Side-chain swaps in a nanobody against UPF0250 protein DIT38_04850

The starting design is a nanobody (VHH) directed at UPF0250 protein DIT38_04850 from Burkholderiales. No experimental measurements are used: structures and binding effects alike are computational predictions.

Target sequence: MPIPEPQESLIEFPCEFPIKVMGLRREGFAQEMVTALAELVPDIAAEKIEMRVSKQATYISLTIYVQTHSKAHLDQIYLCLTGHPWVKVVL

Starting binder: QVQLVESGGGLVQAGGSLRLSCAASRSVFPLDTMGWYRQAPGKQRELVADIEYLGDTDYADSVKGRFTIARDNAKNTAYLQMNSLKPEDTAVYYCNADLLRRGGQNLWGQGTQVTVSS

Numbering runs sequentially along each chain, without an antibody scheme. The binder rests mostly on CDR2, where Tyr53 and Leu54 cover a hydrophobic patch formed by the target's Met22, Tyr59, Val89 and Leu91. Binder Asp32, Asp50 and Glu52 form salt bridges with target Lys20, Lys55 and Arg52, respectively. Binder Asp56 and Thr57 hydrogen-bond to the target's Ser54–Gln56 stretch, while Pro30 in CDR1 and Leu100 in CDR3 lean on target Leu91. Every swap is made in the binder, on the parent sequence, meaning the best design so far.

Trial 1 is Ser27Asp, and predicted binding holds. Neither side chain at this CDR1 position keeps a steady contact with the target, so the added charge appears to have no partner. The pose shifts and binder Thr57 loses its backbone hydrogen bond to target Gln56, at no evident cost. The parent sequence stays.

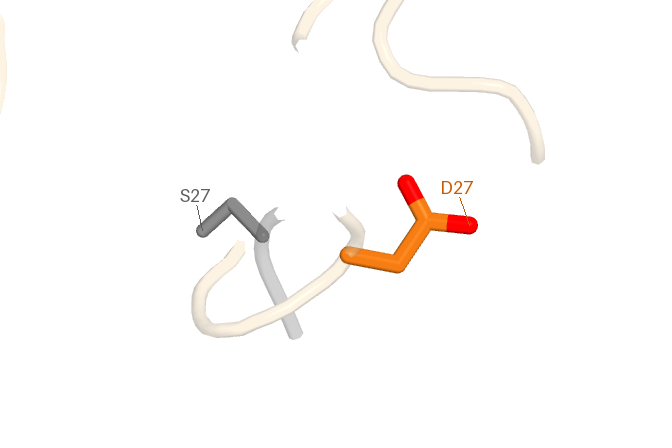
Ser27Asp with the old binder laid onto the new pose, the old side chain gray and the new one orange; target residues, blue in close-ups, are too distant to appear. The close-ups each come from a single predicted structure, whose polar contacts are dashed; some don't hold up in repeat predictions, and the text doesn't count them.

Carrying Leu54Gln and Leu100Phe in trial 2, the binder is predicted to grip about as well as the parent sequence. Leu54 lies against target Met22, Tyr59 and Val89, whereas the polar Gln54 meets Met22 and Ser54. Phe100 keeps target Leu91 but gives up Lys20. In the shifted pose, binder Asp50 loses its salt bridge while Pro30 reaches target Val89 and Asp32 reaches Leu91. Gains and losses may cancel, and neither swap is kept.

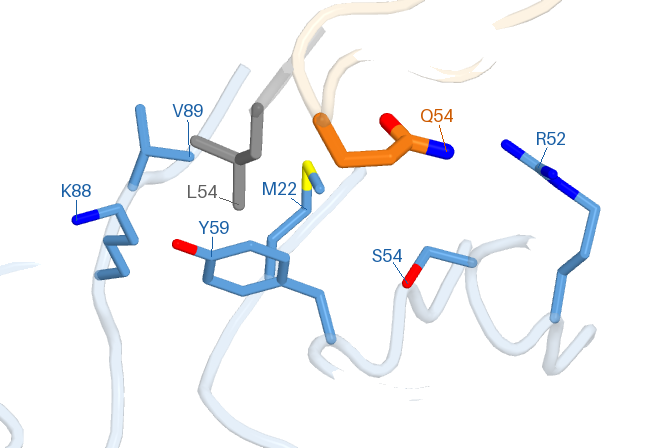
Leu54Gln beside target Met22, Ser54, Tyr59 and Val89.

For Asp56Ser in trial 3, the predicted binding verdict is worse. Asp56 hydrogen-bonds to target Ser54 and the backbone of Gln56, but with serine the binder has no reliable placement. A shorter, neutral side chain probably cannot replace the carboxylate on this positively charged stretch. Asp56 stays.

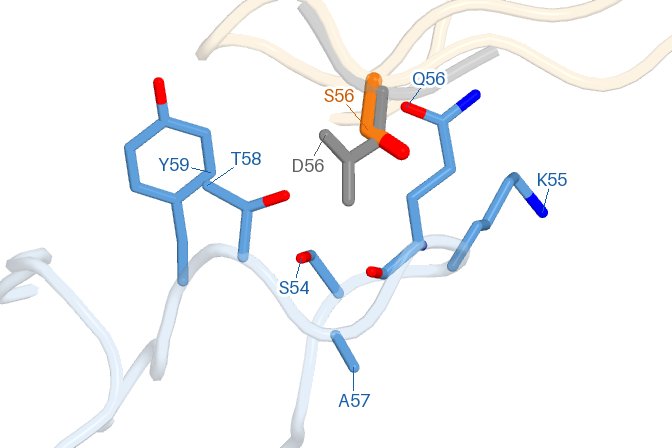
Asp56Ser laid onto the earlier pose, with target Ser54 through Tyr59.

With Glu52Tyr and Leu54Phe in trial 4, the modelled complex is likely looser than with the parent sequence. Two aromatic rings replace the acid that pairs with target Arg52 and the leucine on the hydrophobic patch. The binding geometry becomes uncertain, and this trial alone cannot divide the blame. The pair is dropped.

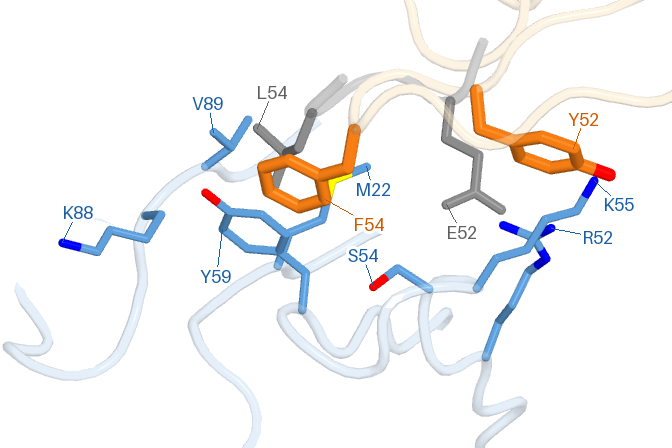
Glu52Tyr and Leu54Phe among target Met22, Arg52, Lys55 and Tyr59.

Trial 5 is Glu52Gly, and predicted binding worsens. Besides its salt bridge, Glu52 lies against target Ser54 and Lys55 and hydrogen-bonds to the Lys55 backbone. Glycine offers no side chain for any of this and may also loosen CDR2. No dependable pose emerges, and the swap is discarded.

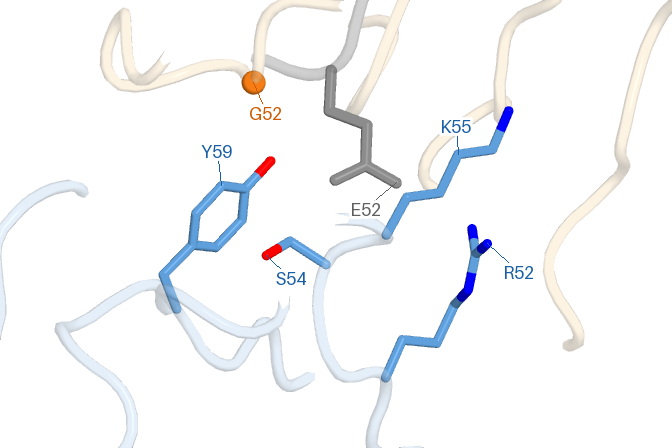
Glu52Gly near target Arg52, Ser54 and Lys55.

Carrying Glu52Thr in trial 6, the binder forms a weaker predicted interaction than the parent sequence. Threonine can hydrogen-bond, yet the binder again fails to settle into a clear position. Polarity alone seems insufficient between target Arg52 and Lys55, where a negative charge is the natural complement. Glu52 is retained.

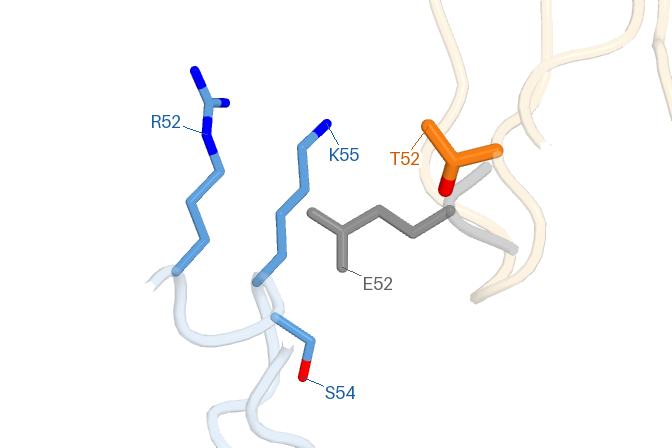
Glu52Thr facing target Arg52, Ser54 and Lys55.

For Ser27His with Asp32Ser in trial 7, the computed verdict is poorer binding. Ser27 has no steady target contact, while Asp32 pairs with target Lys20. The variant cannot be placed with confidence. Losing that salt bridge is the likelier cause, although the swaps are not tested separately. Both are set aside.

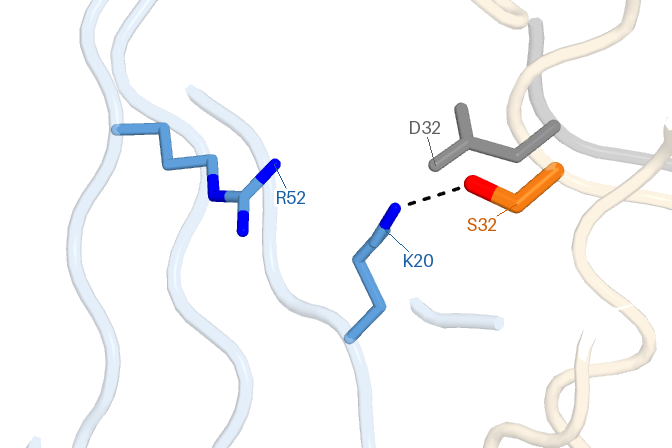
Asp32Ser near target Lys20 and Arg52.

With Val28Thr and Thr57Tyr in trial 8, the complex is predicted to be tighter than with the parent sequence. Thr28 only grazes target Glu8, where valine had no lasting contact. Tyr57 keeps the hydrogen bonds to target Gln56 and also packs against that residue. Nearby, binder Asp50 and Asp56 settle against target Lys55, and Asp56 bonds to the backbone of target Thr58. A better-seated CDR2 is a plausible explanation, though neither swap can take sole credit. Both enter the parent sequence.

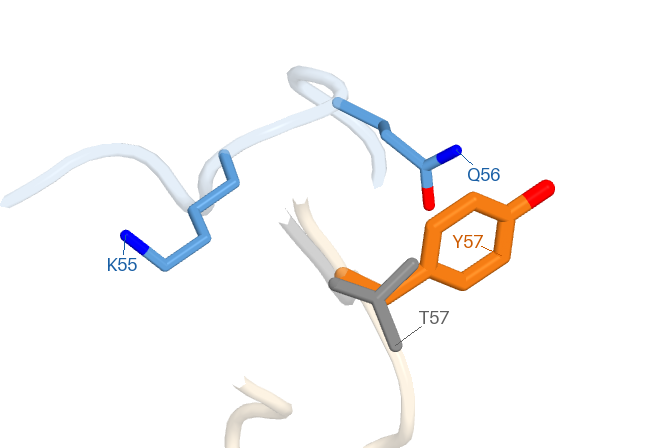
Thr57Tyr alongside target Lys55 and Gln56.

Trial 9 is Asp50Glu, and modelled binding holds. Both acids pack against target Lys55 and form a salt bridge with it. The flexible lysine presumably accommodates the extra methylene without gaining anything from it. The parent sequence keeps Asp50.

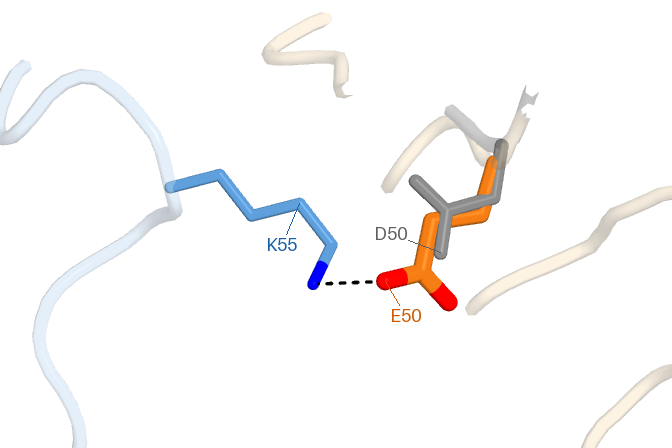
Asp50Glu opposite target Lys55.

Carrying Glu52Tyr alone in trial 10, the binder is predicted to interact far more weakly than the parent sequence. Here Glu52 rests on target Ser54 and Lys55 and bonds to the Lys55 backbone; with tyrosine, no trustworthy pose remains. Small, polar and aromatic replacements have all fared badly, which points to their shared lack of charge. This swap could also account for trial 4, and it is rejected.

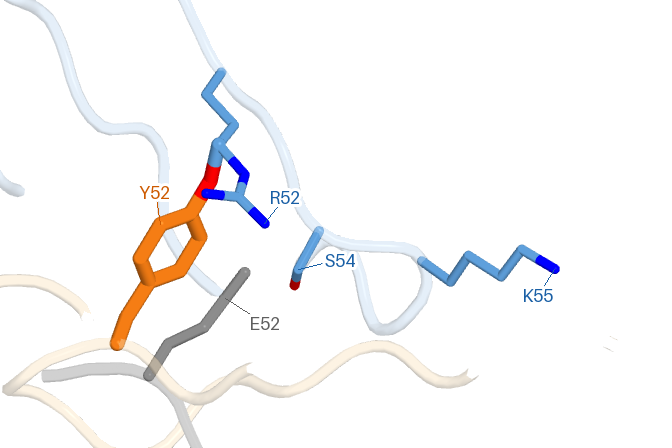
Glu52Tyr beside target Arg52, Ser54 and Lys55.

For Asp56Tyr with Asp58Gly in trial 11, the predicted verdict is much worse binding. Asp56 now sits in a web of hydrogen bonds to target Ser54, Thr58 and the backbone from Gln56 to Thr58, whereas binder Asp58 only brushes target Lys55. The variant's placement is unresolved. Removing Asp56 is the stronger suspect, in line with trial 3, but glycine may contribute. Neither swap goes forward.

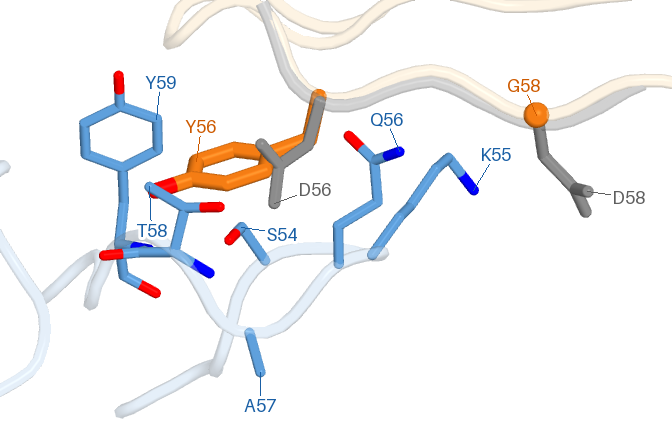
Asp56Tyr and Asp58Gly laid onto the earlier pose, with target Ser54 through Tyr59.

With Tyr53His in trial 12, the modelled complex is likely no different in strength from that of the parent sequence. Histidine covers the same target residues as tyrosine: Met22, Val89 and Leu91. A smaller flat ring seems to serve equally well, and Tyr53 stays.

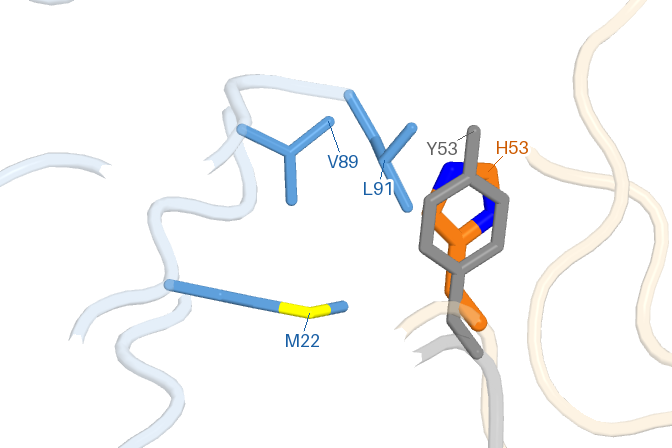
Tyr53His over target Met22, Val89 and Leu91.

Trial 13 is Leu54Phe on its own, and predicted binding improves. Phenylalanine keeps target Met22 and Tyr59, though not Val89, in this model. The pose shifts: binder Pro30 moves from target Leu91 to Val89, Asp32 meets Leu91, and Asp56 bonds to the Lys55 backbone, while Asp50 loses its salt bridge. The broad ring may fit the methionine and tyrosine better than leucine does, although the contacts alone show no obvious net gain. Phe54 joins the parent sequence.

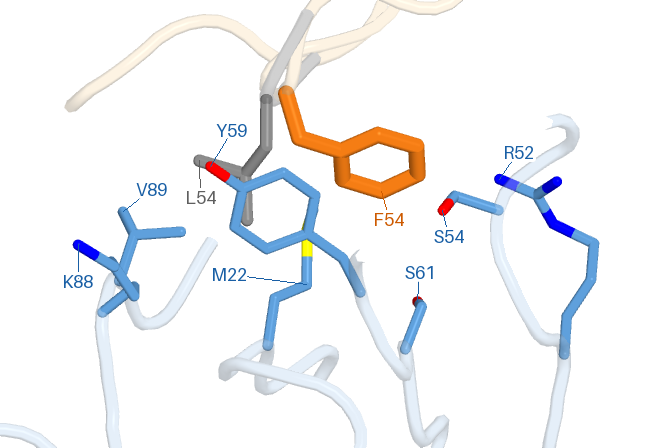
Leu54Phe amid target Met22, Tyr59, Lys88 and Val89.

Carrying Tyr53Phe and Arg101Tyr in trial 14, the binder forms a far weaker predicted interaction than the parent sequence. The first swap removes a hydroxyl over the hydrophobic patch. The second removes a CDR3 arginine that lies against target Tyr78 and hydrogen-bonds to the backbone of Val90. No convincing pose results. Since position 53 tolerates histidine, the arginine seems the likelier loss, but the pair cannot establish that. Both are dropped.

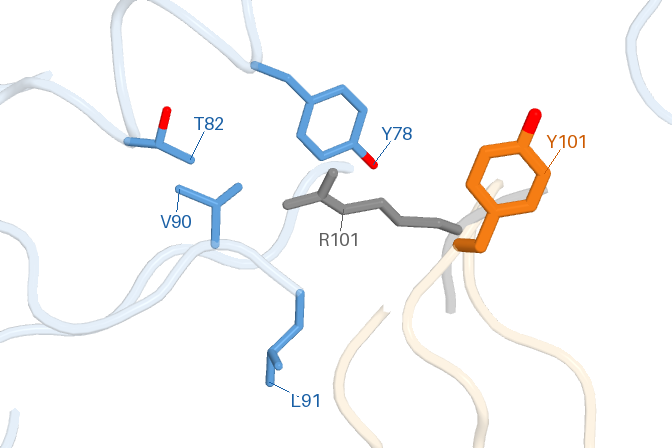
Arg101Tyr laid onto the earlier pose, near target Tyr78, Val90 and Leu91.

For Arg101Phe in trial 15, the computed verdict is sharply reduced binding. Phenylalanine still packs against target Tyr78, but the hydrogen bond to the Val90 backbone disappears. Binder Leu100 also leaves target Leu91, which Pro30 regains. Packing alone apparently cannot replace arginine's reach, charge and hydrogen bonding, a reading that fits the tyrosine variant too. Arg101 stays.

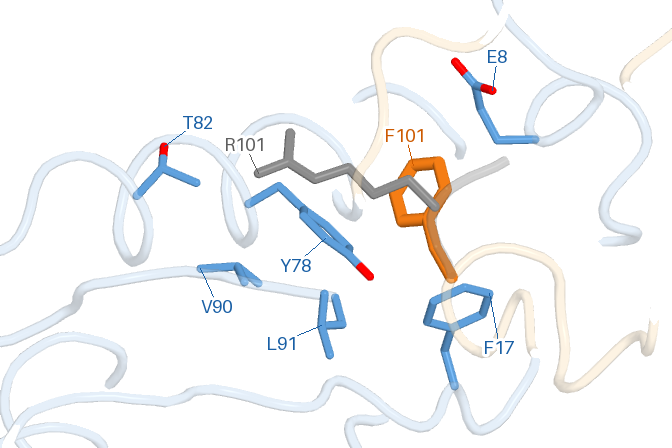
Arg101Phe near target Tyr78, Thr82, Val90 and Leu91.

With Arg102Tyr in trial 16, the complex is expected to be tighter than with the parent sequence. Arg102 has no steady contact, whereas Tyr102 packs against target Glu8, Lys71, Leu74 and Tyr78 on a helical surface. It hydrogen-bonds to target Asp75 and, through its own backbone, to Tyr78. Binder Arg101 also gains packing on target Val90 and Leu91. A ring with a polar tip seems well suited to this mixed surface, giving CDR3 an added anchor. The parent sequence takes Tyr102.

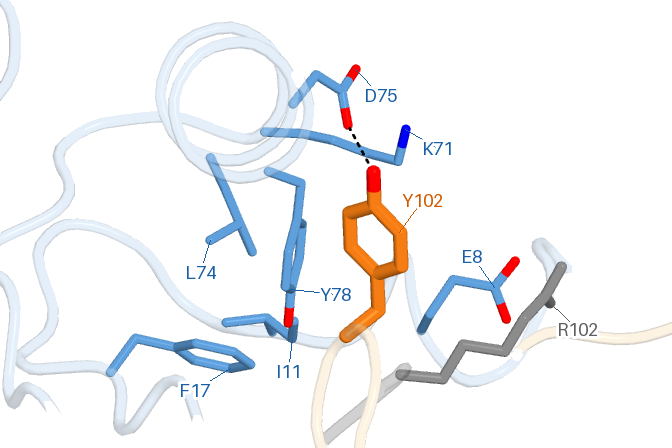
Arg102Tyr among target Glu8, Lys71, Leu74, Asp75 and Tyr78.

Trial 17 is Glu52Asp, and predicted binding holds. Glu52 bridges to target Arg52, while the shorter aspartate keeps no steady contact. Binder Phe54 loses the packing on target Lys88 and Val89 that it has in this parent sequence, and Arg101 leaves Leu91. These losses do not explain the unchanged result. A nearby negative charge may suffice, or the added CDR3 anchor may make the position more forgiving. Glu52 is kept.

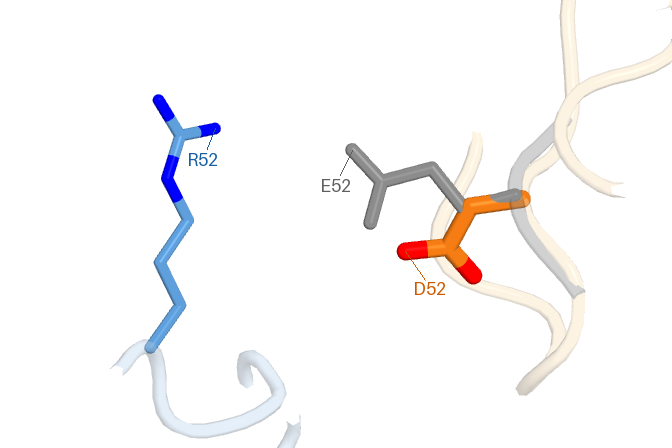
Glu52Asp near target Arg52.

The best design overall comes from trial 16 and carries Val28Thr, Leu54Phe, Thr57Tyr and Arg102Tyr. It is predicted to bind far better than the starting design, with a confidently modelled interface.

Final binder: QVQLVESGGGLVQAGGSLRLSCAASRSTFPLDTMGWYRQAPGKQRELVADIEYFGDYDYADSVKGRFTIARDNAKNTAYLQMNSLKPEDTAVYYCNADLLRYGGQNLWGQGTQVTVSS

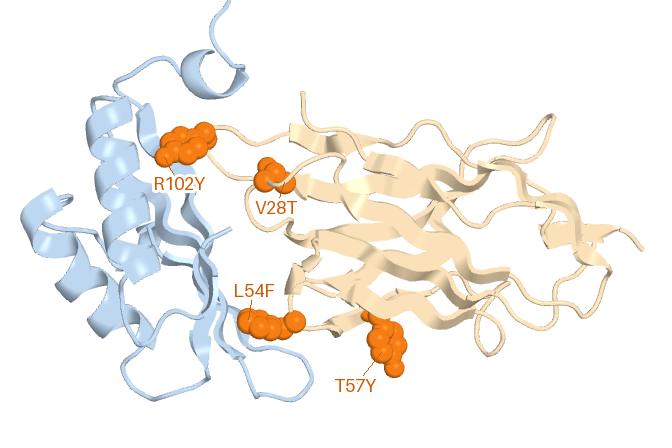
The whole final complex, with the target pale blue, the binder pale orange and the side chains that differ from the start as orange spheres.

The predictions favor a binder that covers the target's hydrophobic patch with flat rings: tyrosine or histidine at 53 over Val89 and Leu91, and phenylalanine at 54 against Met22 and Tyr59, flanked by binder Pro30 and Leu100. They favor acids facing the basic rim, with Asp32 toward target Lys20, and Asp56 and either acid at 52 toward target Arg52 and Lys55. In CDR3 they favor arginine at 101, reaching the target's Val90 backbone, and tyrosine at 102, lying on the helix and bonding to Asp75.

Thr28 and Tyr57 help as a pair, though neither has a steady contact in the final model, and the salt bridge from binder Asp50 appears dispensable. The changes to avoid are neutral residues at 52 or 56, probably also at 32, and an aromatic ring in place of Arg101.